# A nanobody against a replication factor A C-terminal domain-containing protein

The starting design is a 116-residue nanobody that rests all three CDR loops and part of its framework against a replication factor A C-terminal domain-containing protein from Bacillaceae.

Target sequence: MGKHYVVLSFFKTRKIDYVFNADEMTIVFPCPHCWENTTMDAVTSEWNCLQCKKDGNIFDLIHITKLEPISTKVDTFDPVKERAQINKKFELILGNPPKEKLHTLLIEIQHKVNAVLDFYIK

Starting nanobody: QVQLQESGGGLVQAGGSLRLSCAASGNISSTAPMGWYRQAPGKEREFVAGINGAMISYADSVKGRFTISRDNAKNTVYLQMNSLKPEDTAVYYCAAYRVRLDKNYWGQGTQVTVSS

Predicted structure:
């Protein structure tokens, strides 16, 4: 089992937005110190931010994210639950809400659909 | 079309507190990284605080004084600013980052002025 699975699971379970480049085995995400884009090696989990010159690995991110211990009760992304939430928002839209609320509901649905697609497409 | 609306700025004495709010709307994920930057007159815009899921980041100059938080149901990010110093005087900008597009979206800014 490759170490990149563990690293990707860390990002997914903590809802940290990122881009994984499988050809290069890299993860792009905002630097935890200066928020400029930084690139992590998905195998070693090491990164070096070119902007602020700080470096780190997954253990540094564990400290930053107020980590609960990795356990059998990890709260992971669940597309079945996400689909249920999407359906509930469609039900609200079918109730003919005010224009402002309709706009909010549509944006929330778009975001949730993209999250589900990202989960499966990788 | 991403729209970010800041509020909560104003004038406060040194040692005081302010809470900034940033409501996000438009074509942006409710999980998109969001944060705060500031720009003082004659200086470059600098990072203040950011939240990306469970990852919360602060500039060294504000650690221990500022707290960033997020209400995902309202798609709103807050910046609680305590123990304010005259050096914190700046226009504070809300930013939303879309990692997939490598693009920041910016609010209009809200003025924070800390008098000595």
């Amino acid at each position: 089992m490759g170490k990149h699975y563990v690293v990707l699971s860390f990002f997914k379970t903590r809802k940290i937005d990122y881009v994984f480049n499988a050809d290069e085995m890299t993860i792009v995400f905002p630097c935890p110190h200066c928020w400029e884009n930084t690139t992590m090696d998905a195998v070693t989990s090491e990164w070096n931010c070119l902007q602020c010159k700080k470096d780190g690995n997954i253990f540094d991110l564990i400290h930053i994210t107020k980590l609960e211990p990795i356990s059998t009760k990890v709260d992971t992304f669940d597309p079945v639950k996400e689909r249920a939430q999407i359906n509930k928002k469609f039900e609200l839209i079918l109730g003919n809400p005010p224009k402002e609320k309709l706009h909010t509901l549509l944006i929330e649905i778009q975001h949730k659909v993209n999250a589900v697609l990202d989960f499966y497409i990788k | 079309q991403v729209q970010l609306q800041e509020s909560g700025g104003g004038l406060v004495q040194a040692g005081g507190s302010l809470r900034l709010s940033c409501a996000a709307s438009g074509n942006i994920s409710s999980t998109a990284p969001m944060g705060w930057y500031r720009q003082a007159p004659g200086k470059e815009r600098e990072f203040v605080a950011g939240i990306n899921g469970a990852m919360i980041s602060y500039a060294d100059s504000v650690k221990g004084r500022f707290t960033i938080s997020r209400d995902n149901a309202k798609n709103t990010v807050y910046l609680q600013m305590n123990s304010l110093k005259p050096e914190d005087t700046a226009v504070y900008y809300c930013a939303a980052y879309r990692v997939r597009l490598d693009k920041n979206y910016w609010g209009q800014g809200t003025q924070v002025t800390v008098s000595s």

Residues are numbered sequentially along each chain, not by an antibody scheme. All structures are predictions, and effects on binding are inferred from their interface scores, not measured.

In CDR2, Asn52, Ala54 and Ser57 hydrogen-bond to the target backbone at Asp17, Arg14 and Pro32 respectively, while Met55 lies against target Ile16, Phe29, Pro32 and Thr65. The binder's Pro33 and Phe47 both meet target Trp35. In CDR3, Val99 covers a largely nonpolar patch, and Tyr97 and Asp102 hydrogen-bond to target Asn37. Each round alters the parent, the best design so far.

## 1. Positions 28 and 99

Changing isoleucine 28 to arginine and valine 99 to leucine gives a design that scores above the start and becomes the parent. Position 28, in CDR1, makes no lasting target contact either way. Leu99 keeps valine's contacts with target Asp17, Tyr18, Val19, Val28 and Pro30, and adds Phe29. Meanwhile, CDR2 gains contact with target Trp35 and binder Met55 leaves target Thr65. Leucine's longer reach plausibly helps, but neither substitution is tested alone.

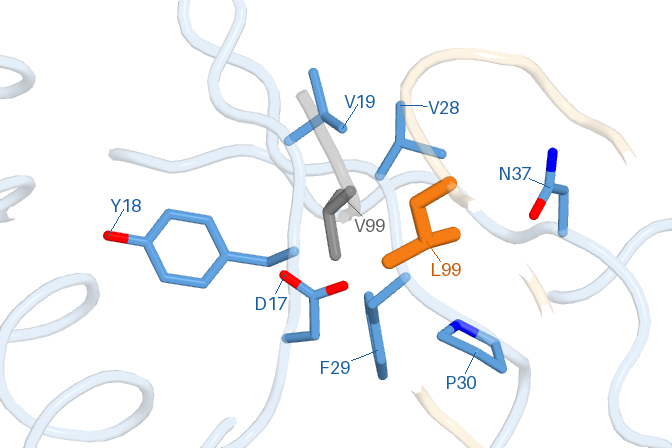
Valine 99 (gray) to leucine (orange), with target residues including Tyr18, Phe29 and Pro30 in blue. Only one of the repeated predictions is pictured each time, with dashes for its possible hydrogen bonds; only those that persist from model to model count as bonds in the text.

## 2. Position 53

Glycine 53 to asparagine, in CDR2, is far inferior by the score. Glycine only grazes target Arg14, Lys15 and Ile16. Asparagine hydrogen-bonds to the Lys15 backbone, but binder Ala54 loses its backbone bond to target Arg14, and Met55 trades target Pro32 for Thr65. Accommodating a side chain appears to displace the loop.

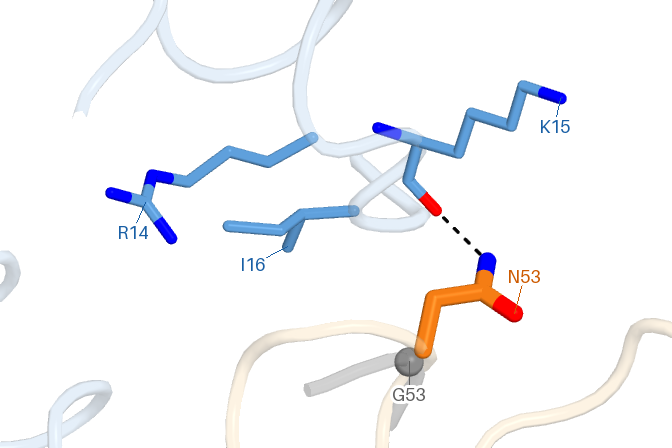
Glycine 53 to asparagine beside target Arg14, Lys15 and Ile16.

## 3. Position 102

Aspartate 102 to asparagine scores about level with the parent, which is retained. Both residues hydrogen-bond to target Asn37, suggesting that this neutral partner does not require a negative charge.

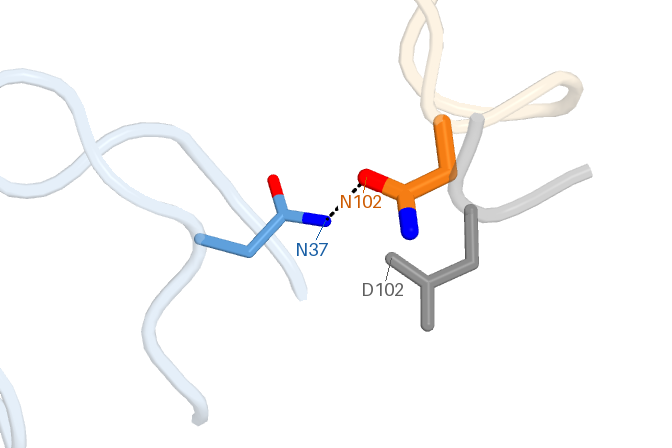
Aspartate 102 to asparagine beside target Asn37.

## 4. Positions 51 and 52

Together, isoleucine 51 to leucine and asparagine 52 to aspartate score far below the parent. No reliable complex is predicted. In the parent, Ile51 merely brushes target Trp35, whereas Asn52 nestles among target Ile16, Asp17 and Trp35. Aspartate would remove a hydrogen-bond donor and bring negative charge near Asp17, a likely but unisolated cause.

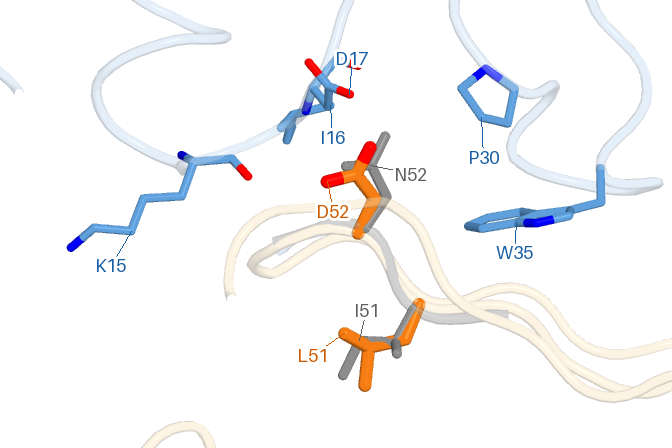
Isoleucine 51 to leucine and asparagine 52 to aspartate, overlaid on the parent's pose near target Asp17 and Trp35.

## 5. Position 52

Asparagine 52 to threonine leaves the score essentially unchanged and is not adopted. Threonine preserves the bond to the target's Asp17 backbone and the contacts with Ile16 and Trp35, while neighbouring contacts rearrange. Another small polar residue seems able to do asparagine's job.

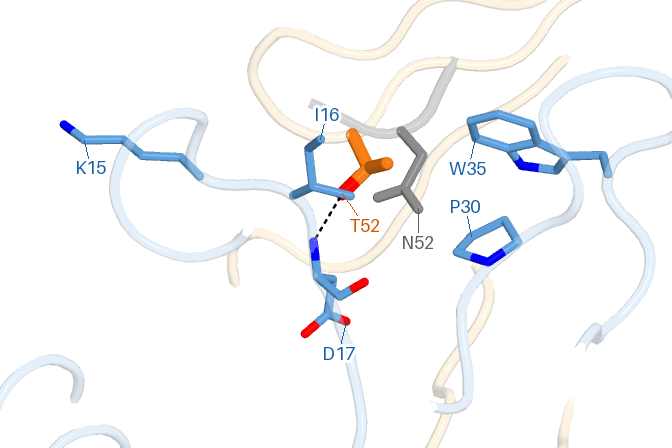
Asparagine 52 to threonine among target Ile16, Asp17 and Trp35.

## 6. Position 50

With glycine 50 changed to valine, the design falls far below the parent in score. The nanobody can no longer be placed with confidence. Gly50, in CDR2, lightly touches target Trp35, so a branched side chain may crowd that ring.

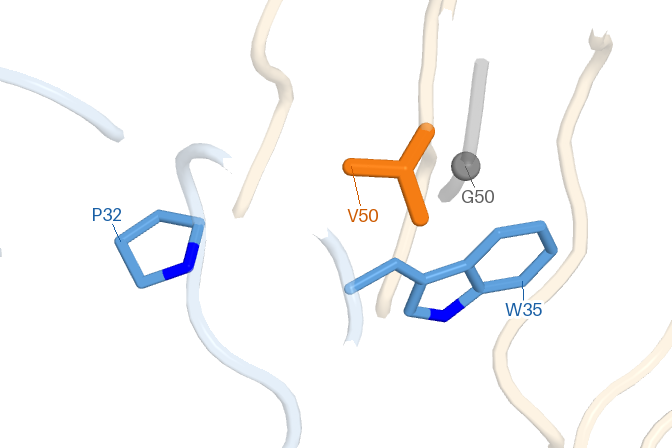
Glycine 50 to valine near target Pro32 and Trp35.

## 7. Position 52

Asparagine 52 to lysine is greatly inferior by the score, and its binding mode is uncertain. Although lysine might seem to complement target Asp17, asparagine's bond is to that residue's backbone. A long, charged chain probably fits poorly where asparagine and threonine sit.

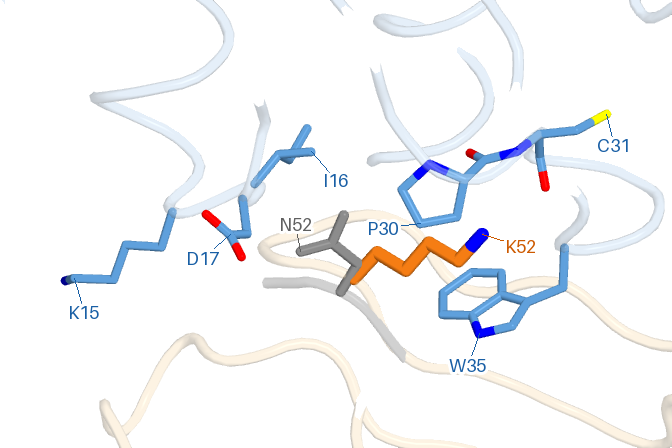
Asparagine 52 to lysine, overlaid on the parent's pose near target Ile16, Asp17 and Trp35.

## 8. Position 53

Glycine 53 to tryptophan scores far below the parent and yields no dependable complex. Both a modest polar side chain and a large aromatic one have now fared badly here. The close approach to target residues 14 to 16 may depend on glycine's small size or backbone freedom.

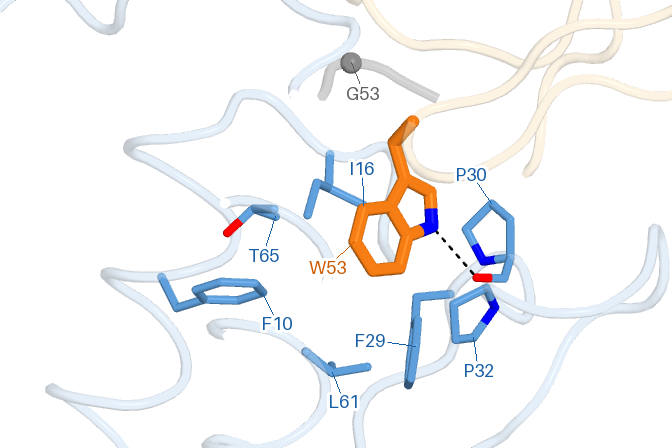
Glycine 53 to tryptophan with target Phe10, Ile16, Phe29 and Leu61.

## 9. Positions 52 and 99

Pairing asparagine 52 to isoleucine with leucine 99 to isoleucine proves far inferior by the score. The pose is unresolved. The Ile52 side chain cannot hydrogen-bond to target Asp17, and Ile99 branches closer to the backbone than leucine, perhaps spoiling the fit near target Phe29. Either could be responsible.

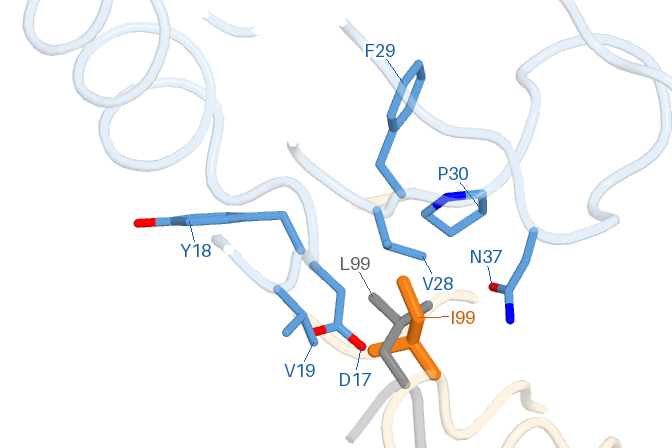
Leucine 99 to isoleucine near target Tyr18, Phe29 and Pro30.

## 10. Positions 52 and 99

Asparagine 52 to aspartate with leucine 99 to alanine scores far below the parent, without a trustworthy pose. Aspartate may be repelled by target Asp17, while alanine would leave much of leucine's patch uncovered. Their effects cannot be separated.

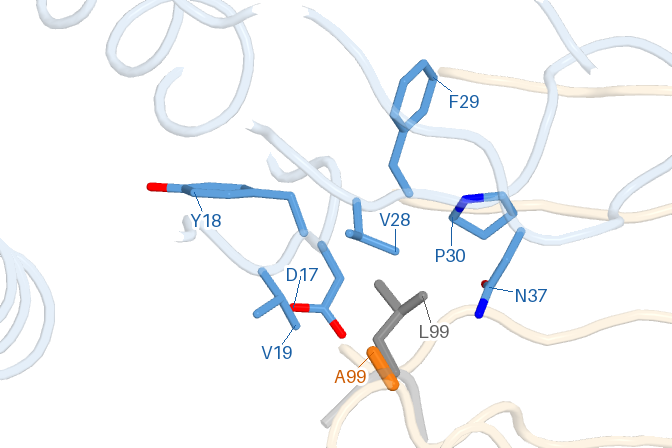
Leucine 99 to alanine, overlaid on the parent's pose near target Val19, Val28 and Pro30.

## 11. Positions 52 and 97

Asparagine 52 to isoleucine and tyrosine 97 to phenylalanine give a much inferior score and no reliable placement. Each removes a group that hydrogen-bonds in the parent, to target Asp17 and Asn37 respectively. Ile52 also appears in round 9, which casts suspicion on it without proving it the cause.

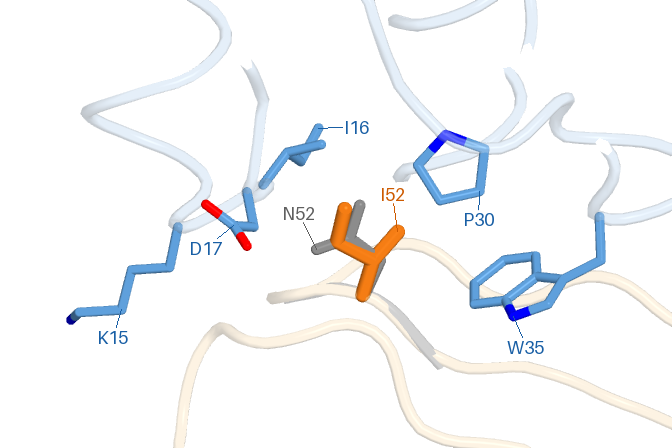
Asparagine 52 to isoleucine, overlaid on the parent's pose near target Ile16, Asp17 and Trp35.

## 12. Positions 52 and 57

A variant combining asparagine 52 to phenylalanine and serine 57 to glycine scores far below the parent. Its contacts cannot be read reliably. Phenylalanine puts a bulky ring where a small polar group meets target Asp17, and glycine removes the side chain lying against target Pro32 and Trp35. Both may contribute.

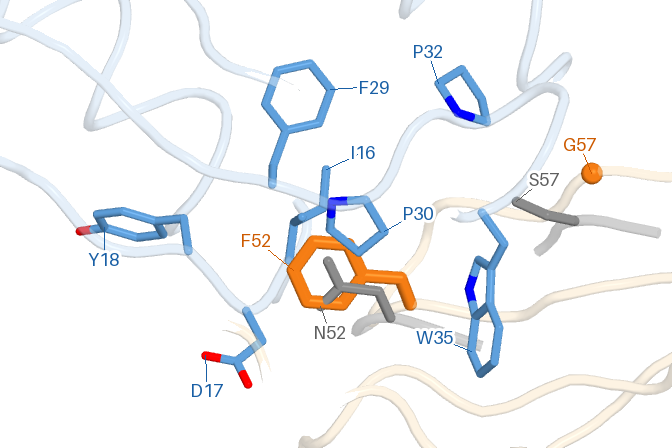
Asparagine 52 to phenylalanine and serine 57 to glycine with target Asp17, Pro32 and Trp35.

## 13. Positions 57 and 99

Serine 57 to glutamate plus leucine 99 to histidine is far inferior by the score, leaving the docking uncertain. Glutamate brings bulk and charge toward target Pro32 and Trp35, and histidine brings a polar ring to leucine's largely nonpolar patch. Either mismatch could explain the result.

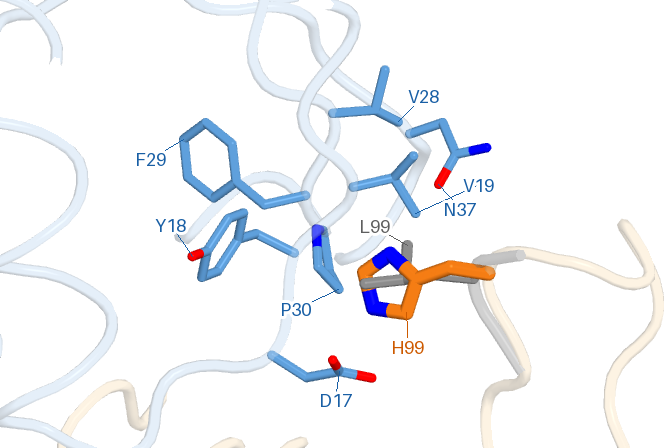
Leucine 99 to histidine, overlaid on the parent's pose near target Val28, Phe29 and Pro30.

## 14. Position 57

Serine 57 to alanine is superior by the score and joins Arg28 and Leu99 in the new parent. The hydrogen bond to the target's Pro32 backbone disappears, but contact with Pro32 and Trp35 remains. A methyl group may suit these rings better than a hydroxyl, whose bond must repay the cost of shedding water.

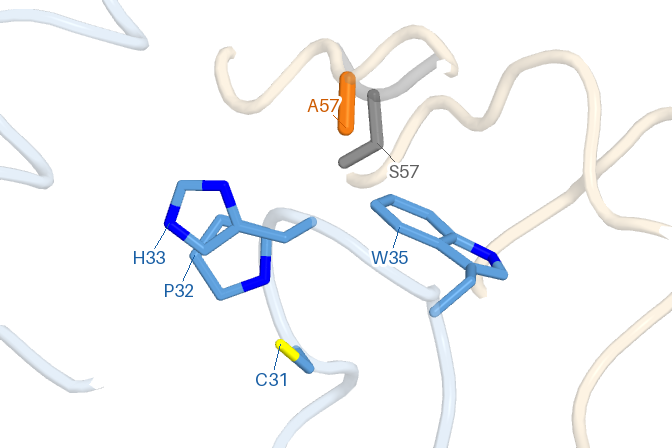
Serine 57 to alanine beside target Pro32 and Trp35.

## 15. Position 97

Tyrosine 97 to threonine scores above the parent and is carried forward. In the Ala57 design, tyrosine rests against target Pro30 and Asn37 without its earlier hydrogen bond. Threonine only skims Asn37, and binder Pro33 loses contact with target Trp35. These losses do not explain the gain.

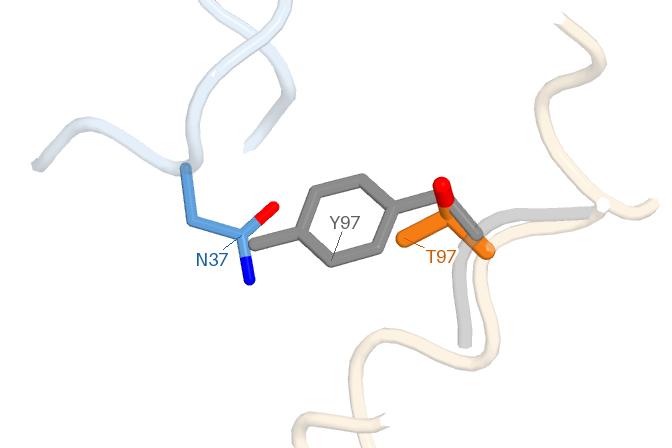
Tyrosine 97 to threonine near target Asn37, with the old binder overlaid on the new pose.

## 16. Position 32

Alanine 32 to threonine, in CDR1, roughly ties with the parent and is not kept. Alanine has only marginal contact with target Asp17 and threonine has no persistent partner, consistent with a peripheral position.

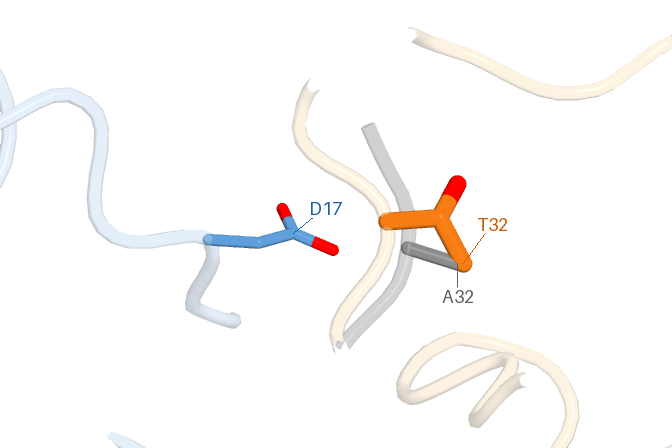
Alanine 32 to threonine near target Asp17.

## The resulting design

The best design comes from round 15 and carries Arg28, Ala57, Thr97 and Leu99. It scores far above the start, and its interface is confidently predicted.

Final sequence: QVQLQESGGGLVQAGGSLRLSCAASGNRSSTAPMGWYRQAPGKEREFVAGINGAMIAYADSVKGRFTISRDNAKNTVYLQMNSLKPEDTAVYYCAATRLRLDKNYWGQGTQVTVSS

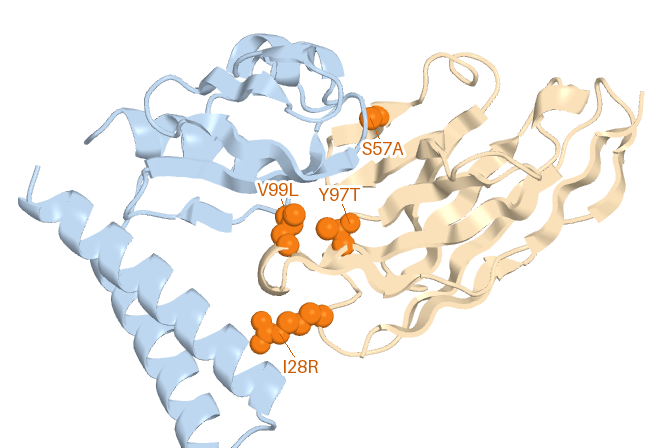
The final complex, with the target pale blue, the binder pale orange and the substituted side chains as orange spheres.

## What this target wants

The predictions favor a closely fitting CDR2. Position 52 suits a small, neutral hydrogen-bonding residue, asparagine or threonine, facing the target's Asp17 backbone. Binder Ala54 supplies a backbone bond to target Arg14, Met55 covers the nonpolar surface around target Ile16 and Phe29, and Phe47 meets target Trp35. At 57, alanine is preferred to serine against target Pro32 and Trp35.

In CDR3, the favored design sets Leu99 against target Tyr18, Phe29 and Pro30, although position 99 is only ever varied alongside another. Threonine is preferred to tyrosine at 97, and either aspartate or asparagine at 102 can partner target Asn37.

The predictions argue against adding bulk at Gly50 or Gly53 and against lysine at 52. Less directly, paired substitutions disfavor acidic or hydrophobic residues at 52, glycine or glutamate at 57, and isoleucine, alanine or histidine at 99.